# Nanobody design review: a bacterial ABM domain-containing protein

Target, a bacterial ABM domain-containing protein: MNKGTITEIVEFNIMPGISDEEFIEIVNSLEEGFHKKQKGFIDTELVKGKDRQWIMIQHWESRDSVKESSRLLMREEITNDFRDMIDPKSVRMLILDKIKTWNK

Starting nanobody, numbered sequentially rather than by an antibody scheme: QVQLQESGGGLVQAGGSLRLSCAASGNLDDFYFMGWYRQAPGKEREFVAGIFFGRPYYADSVKGRFTISRDNAKNTVYLQMNSLKPEDTAVYYCAAKEFYQPDIYWGQGTQVTVSS

In silico complex, binder last:
């Protein structure tokens, strides 16, 4: 429960013809090769909706960390395979202040 | 607030070329999408070309004829339109999407008219 942390929600469709397993492998590579190295990155939860819809729920230490990571993701070669699998016109993004967490 | 300023429209003969420009207030790196839509009379606004997450995308009807590019130093996106056809006649709108904002920002539109 980190006061002042940021929740990033990224909703998108993957391109047609990509299996769930193929996409999860690319996300594994993205998380290990890119996100874990970003300043202020905390963690990622990947969830699947209907059809080709997926959502990445990520936590960060600050809004600046999210913004810098987003800019680097646009141009870093290690993110190319991930970006190739995403339908860019489907992308919706939210950046939210974490207010409170309730645990069991 | 984001402001988009378009220029470069006009009248041209079929087979000719035009270059549209869209200057943005602020930093182009704040947009995950910048690009162009067009609207012909009586039709819905349709996607033409855009840069999404640093990569160019084109509508099928313009592939091979139009090229989108950006100049980060000038905060400007360009649409080079070659081999123009009368069917390309429309009002062309610059559009941009910022990270983490739900709304699309639109320019004022610039008329492109291709005469046969």
């Amino acid at each position: 429960m980190n006061k002042g942390t940021i929740t990033e929600i990224v909703e998108f469709n993957i391109m047609p013809g990509i299996s769930d397993e193929e996409f999860i492998e690319i996300v594994n590579s993205l998380e290990e090769g890119f996100h874990k190295k970003q300043k202020g990155f905390i963690d990622t939860e990947l969830v699947k909706g209907k059809d080709r819809q997926w959502i990445m729920i990520q936590h960060w230490e600050s809004r600046d960390s999210v913004k810098e990571s987003s800019r680097l993701l646009m141009r870093e070669e290690i993110t190319n395979d991930f970006r190739d699998m995403i339908d860019p016109k489907s992308v919706r993004m939210l950046i939210l202040d974490k207010i409170k967490t309730w645990n069991k | 607030q984001v402001q988009l300023q378009e220029s470069g429209g006009g009248l041209v003969q079929a087979g000719g070329s035009l270059r549209l420009s869209c200057a943005a207030s602020g930093n182009l790196d704040d947009f995950y999408f910048m690009g162009w839509y067009r609207q012909a009379p009586g039709k819905e606004r349709e996607f033409v070309a855009g840069i999404f997450f640093g990569r160019p995308y084109y509508a099928d009807s313009v592939k091979g004829r139009f090229t989108i590019s950006r100049d980060n130093a000038k905060n400007t996106v360009y649409l080079q339109m070659n081999s123009l056809k009368p069917e390309d006649t429309a009002v062309y709108y610059c559009a941009a999407k910022e990270f983490y904002q739900p709304d699309i920002y639109w320019g004022q539109g610039t008329q492109v008219t291709v005469s046969s």

All structures and effects on binding here were computed, not measured.

## Trial 1: positions 53 and 55

With leucine in place of Phe53 and lysine in place of Arg55, both in CDR2, the nanobody was predicted to bind more strongly than the starting design. Leu53 gave up the target's Val91 but kept Met74 and a backbone hydrogen bond to Arg83. Lys55 preserved the hydrogen bond to Asn80 and salt bridge to Asp84, suggesting that smaller side chains sufficed. This variant became the baseline.

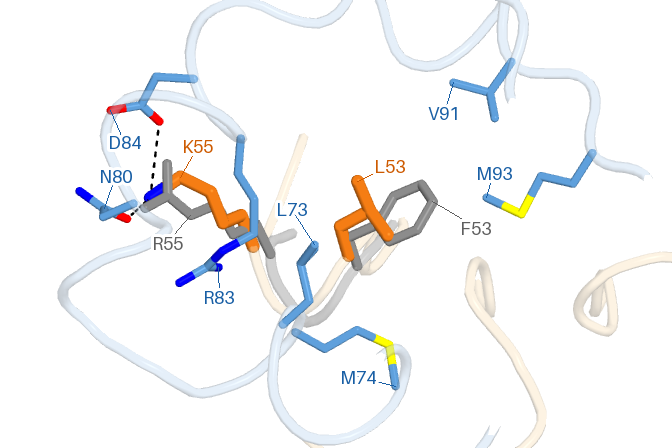
Leucine in place of Phe53 and lysine in place of Arg55 (old gray, new orange), with target Met74, Asn80, Arg83 and Asp84 (blue). Each close-up shows one of several predicted models, with close polar atoms joined by dashes; the text follows the consensus of the predictions, so the two can differ.

## Trial 2: positions 52, 53, 99 and 100

Aspartate in place of Phe52 and glutamate in place of Leu53 (CDR2), with asparagine in place of Phe99 and tryptophan in place of Tyr100 (CDR3), scored far below the baseline in predicted binding. No reliable pose emerged. Polar replacements probably suited neither the target's Ile86, Pro88 and Val91 under Phe52 nor its Met74 and Met93 under Phe99.

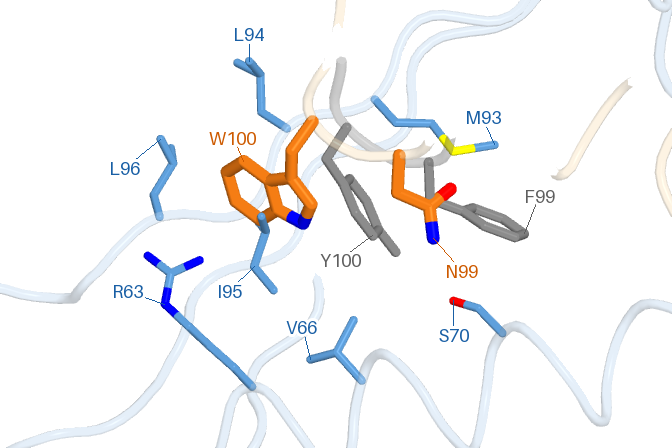
Tryptophan in place of Tyr100 and asparagine in place of Phe99, overlaid on the earlier pose, with target Val66, Ser70, Met93 and Ile95.

## Trial 3: positions 32 and 52

Under valine in place of Tyr32 (CDR1) and isoleucine in place of Phe52, predicted binding was far worse, and the nanobody could not be placed confidently. Both replacements were hydrophobic, so ring size or shape may have mattered against the target's Met93 and its Ile86, Pro88 and Val91 patch.

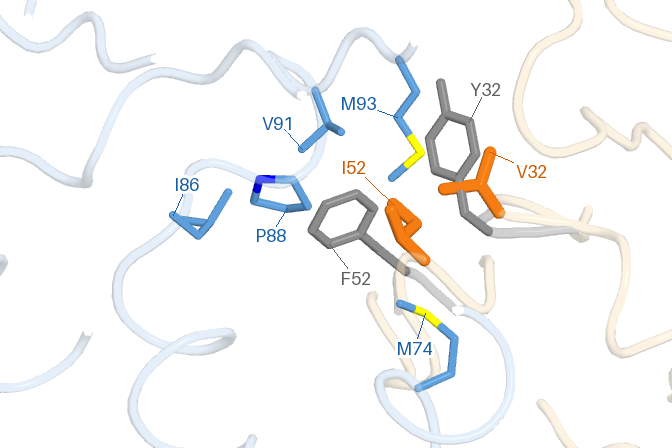
Isoleucine in place of Phe52 and valine in place of Tyr32, with target Ile86, Pro88, Val91 and Met93.

## Trial 4: positions 57 and 102

Swapping in phenylalanine in place of Tyr57 (CDR2) and glutamine in place of Pro102 (CDR3) gave a stronger predicted binder. Phe57 still rested on the target's Pro88. Where proline had made no lasting contact, Gln102 met Leu94 and hydrogen-bonded to the Met93 backbone, perhaps offsetting the lost bond between the nanobody's Tyr100 and the target's Ser70. Both edits were kept.

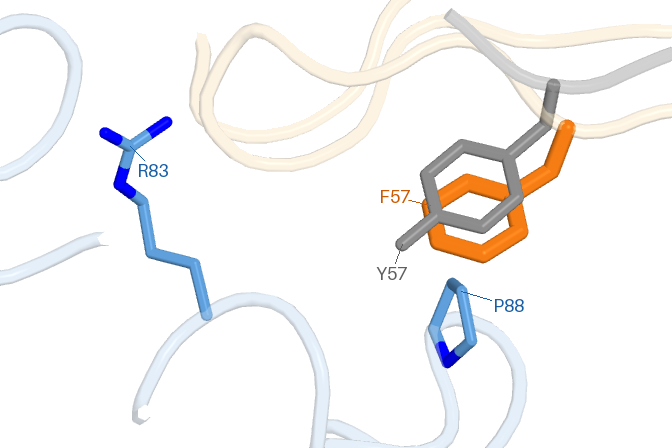
Phenylalanine in place of Tyr57, with target Arg83 and Pro88.

## Trial 5: positions 29, 52, 100 and 102

This variant carried glutamate in place of Asp29 (CDR1), valine in place of Phe52, phenylalanine in place of Tyr100 and glycine in place of Gln102. Versus the baseline, it was probably the weaker binder.

Glu29 added a salt bridge to the target's Arg71, and Phe100 traded a hydrogen bond to the Lys67 backbone for packing on Arg63 and Val66. Those gains apparently fell short: Val52 reached only Val91, Gly102 lost glutamine's contacts, and the nanobody's Leu53 stopped packing against Leu73, Met74 and Arg83.

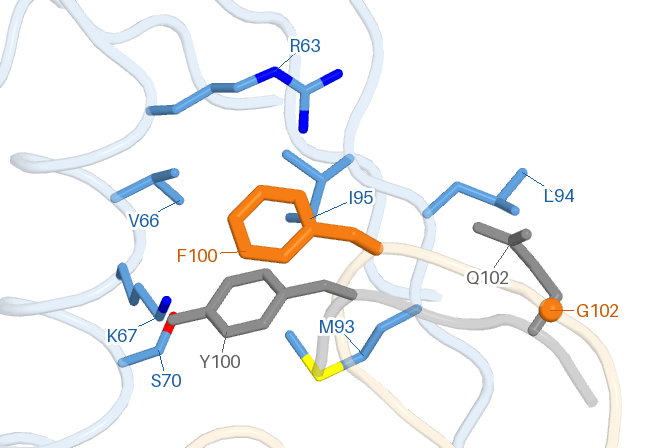
Phenylalanine in place of Tyr100 and glycine in place of Gln102, with target Arg63, Val66, Lys67, Leu94 and Ile95.

## Trial 6: positions 32, 52, 53 and 100

Phenylalanine in place of Tyr32, aspartate in place of Phe52, valine in place of Leu53 and tryptophan in place of Tyr100 ranked far below the baseline in modelled binding. No dependable pose resulted. Aspartate again put charge where a ring had covered nonpolar target residues, a plausible but unisolated cause.

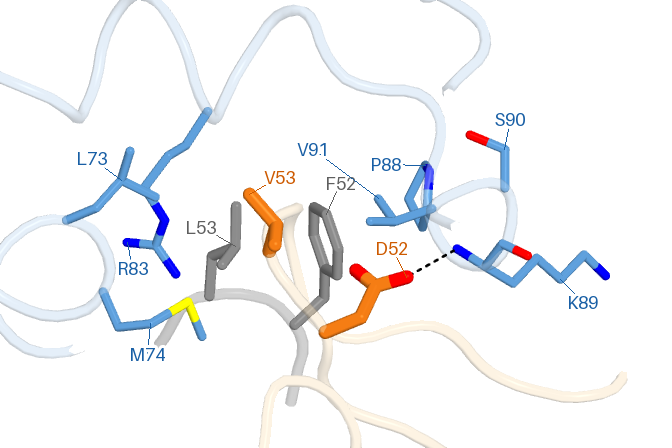
Valine in place of Leu53 and aspartate in place of Phe52, with target Leu73, Met74, Pro88 and Val91.

## Trial 7: positions 28, 29, 99 and 100

Under isoleucine in place of Leu28 (CDR1), glutamate in place of Asp29, methionine in place of Phe99 and phenylalanine in place of Tyr100, predicted binding was better.

Met99 left the target's Met74, kept Ser70 and Met93, and gained Val66 and Ile95, perhaps because a flexible chain fitted better between helix and strand. Phe100 lost tyrosine's hydrogen bond but added Arg63 to Lys67 and Ile95. Position 28 had no steady contact either way, while Glu29 lost aspartate's salt bridge to Arg75 and merely grazed the target. All four edits entered the baseline, their individual contributions unresolved.

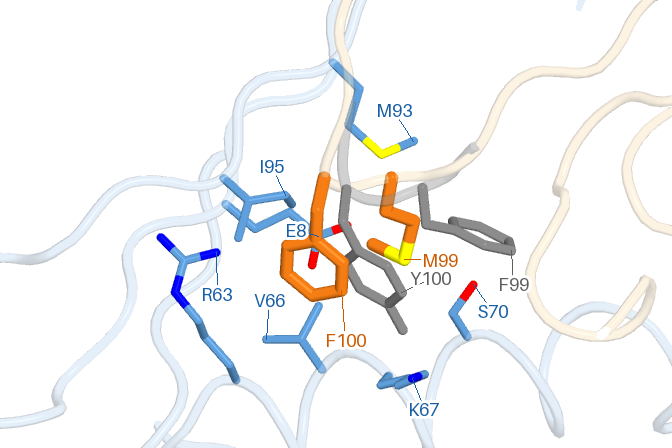
Methionine in place of Phe99 and phenylalanine in place of Tyr100, with target Arg63, Val66, Lys67, Met93 and Ile95.

## Trial 8: positions 31, 52, 54 and 100

Swapping in glycine in place of Phe31 (CDR1), arginine in place of Phe52, phenylalanine in place of Gly54 (CDR2) and serine in place of Phe100 left a far weaker predicted binder with no trustworthy pose. Positions 31 and 54 had only brushed the target's Met74, so losing the well-packed rings at 52 and 100 seemed the likelier cause.

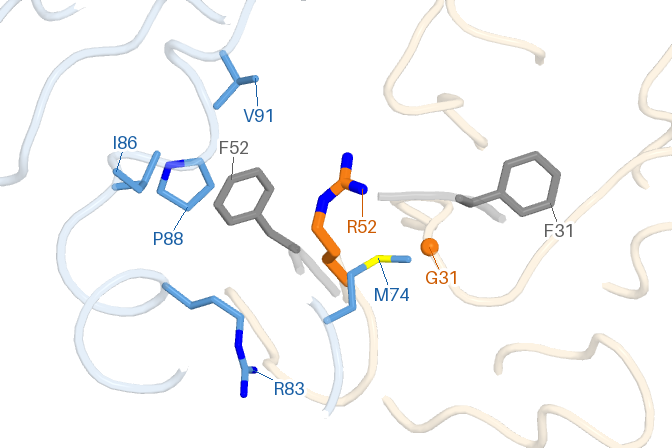
Arginine in place of Phe52 and glycine in place of Phe31, overlaid on the earlier pose, with target Met74, Ile86, Pro88 and Val91.

## Trial 9: positions 52 and 98

With valine in place of Phe52 and aspartate in place of Glu98 (CDR3), the variant was probably a weaker binder than the baseline. Val52 missed the target's Ile86, and neighbouring Leu53 again lost its packing on Leu73, Met74 and Arg83. Asp98 added only a glancing contact with Met93.

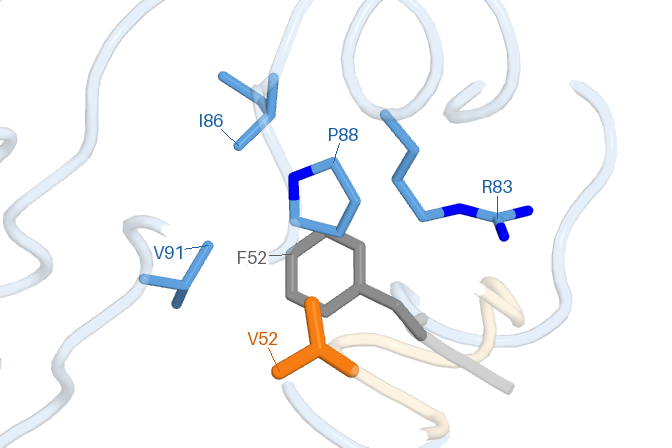
Valine in place of Phe52, with target Ile86, Pro88 and Val91.

## Trial 10: positions 52 and 97

Valine in place of Phe52 and isoleucine in place of Lys97 (CDR3) scored far below the baseline in predicted binding. Val52 retained only the target's Val91, Leu53 lost Leu73 and Met74, and Lys55 lost its hydrogen bond to Asn80. Neither residue at 97 held a target contact, so any effect there was presumably indirect.

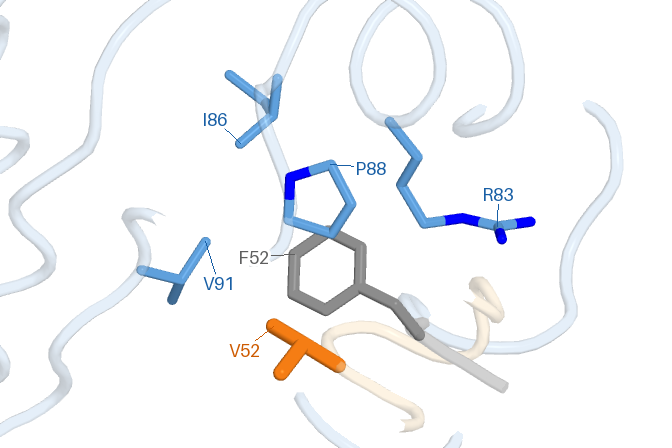
Valine in place of Phe52, with target Arg83, Ile86, Pro88 and Val91.

## Trial 11: positions 52 and 56

Under valine in place of Phe52 and glycine in place of Pro56 (CDR2), modelled binding was worse. Val52 lost the target's Ile86, which Leu53 picked up while leaving Leu73 and Met74. Lys55 gained Pro88 but lost its bond to Asn80. Position 56 stayed off the target, though glycine may have loosened the loop.

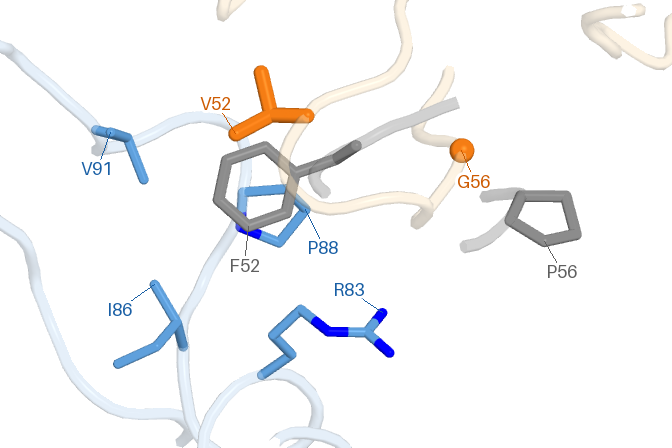
Valine in place of Phe52 and glycine in place of Pro56, with target Ile86, Pro88 and Val91.

## Trial 12: positions 33 and 52

Swapping in tyrosine in place of Phe33 (CDR1) and valine in place of Phe52 gave a weaker predicted binder. Position 33 had no steady target contact with either ring. As in every Val52 variant, position 52 lost the target's Ile86 and Leu53 lost Leu73, suggesting that Phe52 also helped seat its neighbour.

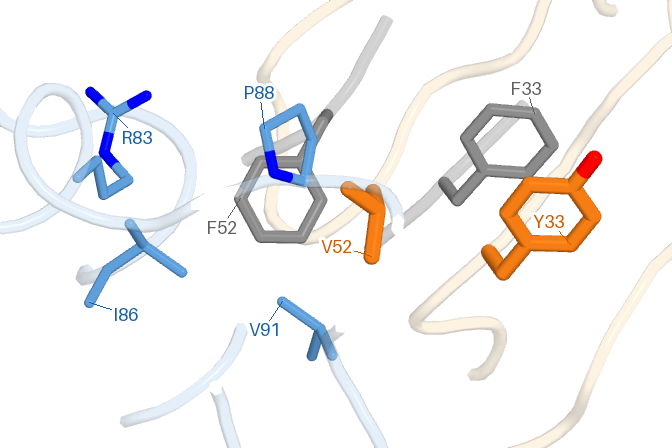
Valine in place of Phe52 and tyrosine in place of Phe33, with target Ile86, Pro88 and Val91.

## Trial 13: positions 33 and 101

With tyrosine in place of Phe33 and threonine in place of Gln101 (CDR3), the variant was probably a far weaker binder than the baseline. Neither position held a target contact before or after. The nanobody's Lys55 lost its bond to Asn80 and packing on Asp84, as in trial 12, but the contacts did not explain so large a drop.

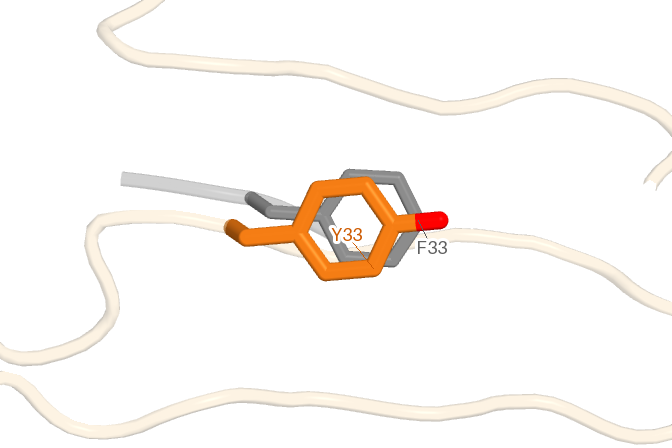
Tyrosine in place of Phe33, with no target residue close enough to draw.

## Trial 14: positions 30, 31, 54 and 99

Glutamate in place of Asp30 (CDR1), tyrosine in place of Phe31, serine in place of Gly54 and histidine in place of Met99 ranked far below the baseline in computed binding. The pose was uncertain. Histidine may have been too polar for methionine's site by the target's Val66, Met93 and Ile95, and the longer glutamate may have disturbed Asp30's salt bridges to Lys67 and Arg71.

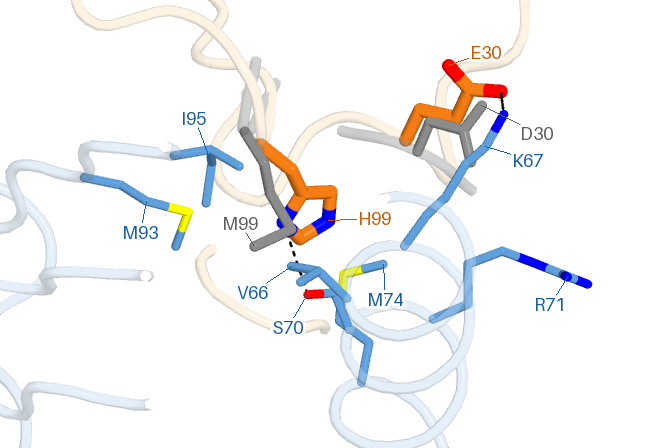
Histidine in place of Met99 and glutamate in place of Asp30, with target Val66, Lys67, Arg71, Met93 and Ile95.

## Trial 15: positions 30, 32, 99 and 102

Under tyrosine in place of Asp30, arginine in place of Tyr32, serine in place of Met99 and glutamate in place of Gln102, predicted binding was far worse, with no credible pose. The edits removed the charge paired with the target's Lys67 and Arg71 and replaced the side chains covering Met93 and Leu94. Any of these could have contributed.

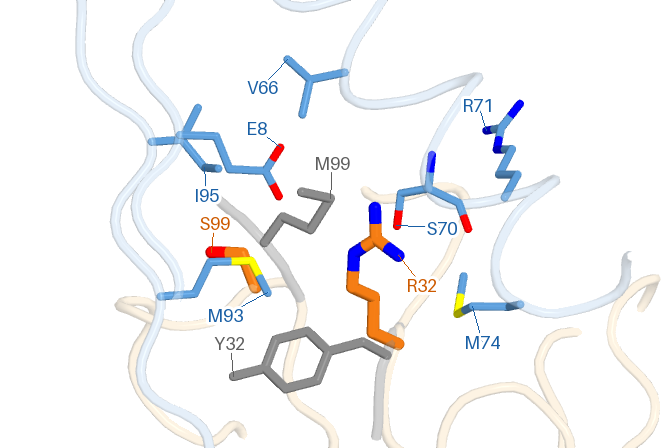
Serine in place of Met99 and arginine in place of Tyr32, overlaid on the earlier pose, with target Val66, Ser70, Met93 and Ile95.

## Trial 16: positions 32 and 100

Swapping in phenylalanine in place of Tyr32 and histidine in place of Phe100 produced a far weaker predicted binder. Phe32 touched the target's Val91 instead of Met93. His100 kept Ile95 but lost Arg63 and Lys67, while neighbouring Met99 lost Val66 and Ile95. The smaller, more polar ring may have loosened CDR3's packing.

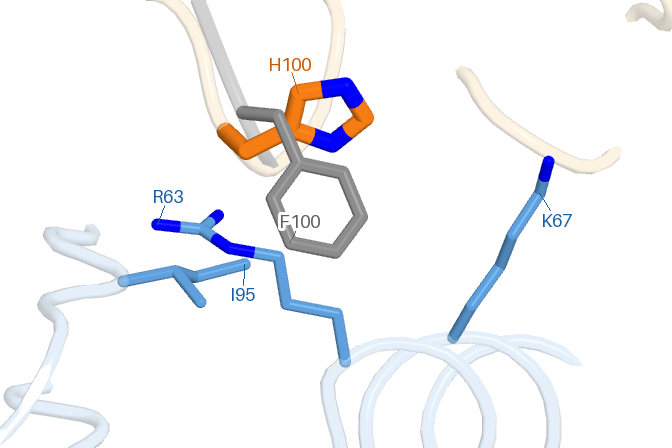
Histidine in place of Phe100, with target Arg63, Lys67 and Ile95.

## What the predictions favored

The best design came from trial 7 and included the edits from trials 1 and 4. Its predicted binding was far better than the start's, with moderate confidence in the modelled interface.

Final nanobody: QVQLQESGGGLVQAGGSLRLSCAASGNIEDFYFMGWYRQAPGKEREFVAGIFLGKPFYADSVKGRFTISRDNAKNTVYLQMNSLKPEDTAVYYCAAKEMFQQDIYWGQGTQVTVSS

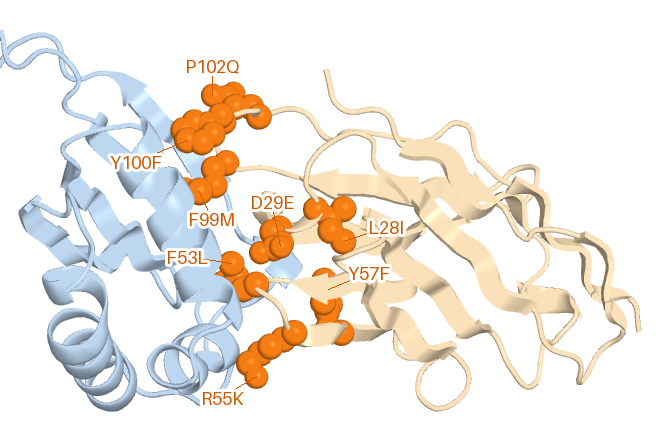
The final complex, target pale blue and nanobody pale orange, with side chains changed from the start as orange spheres.

In CDR2, the predictions favored phenylalanine at 52 over the target's Ile86, Pro88 and Val91, leucine at 53 against Leu73 and Met74, and phenylalanine at 57 on Pro88 and Lys89. Lysine at 55 supplied polar contacts with Asn80 and Asp84.

In CDR3, they favored flexible, nonpolar methionine at 99 against the target's Val66, Met93 and Ile95, phenylalanine at 100 along Arg63, Lys67 and Ile95, and glutamine at 102 by Leu94. In CDR1, aspartate at 30 paired with Lys67 and Arg71, and tyrosine at 32 covered Met93.

Although no edit was tested alone, the predictions argued against smaller or charged residues at 52, polar residues at 99, serine, histidine or tryptophan at 100, and replacing Tyr32. Above all, they favored keeping the target's nonpolar patches covered by well-fitting hydrophobic side chains.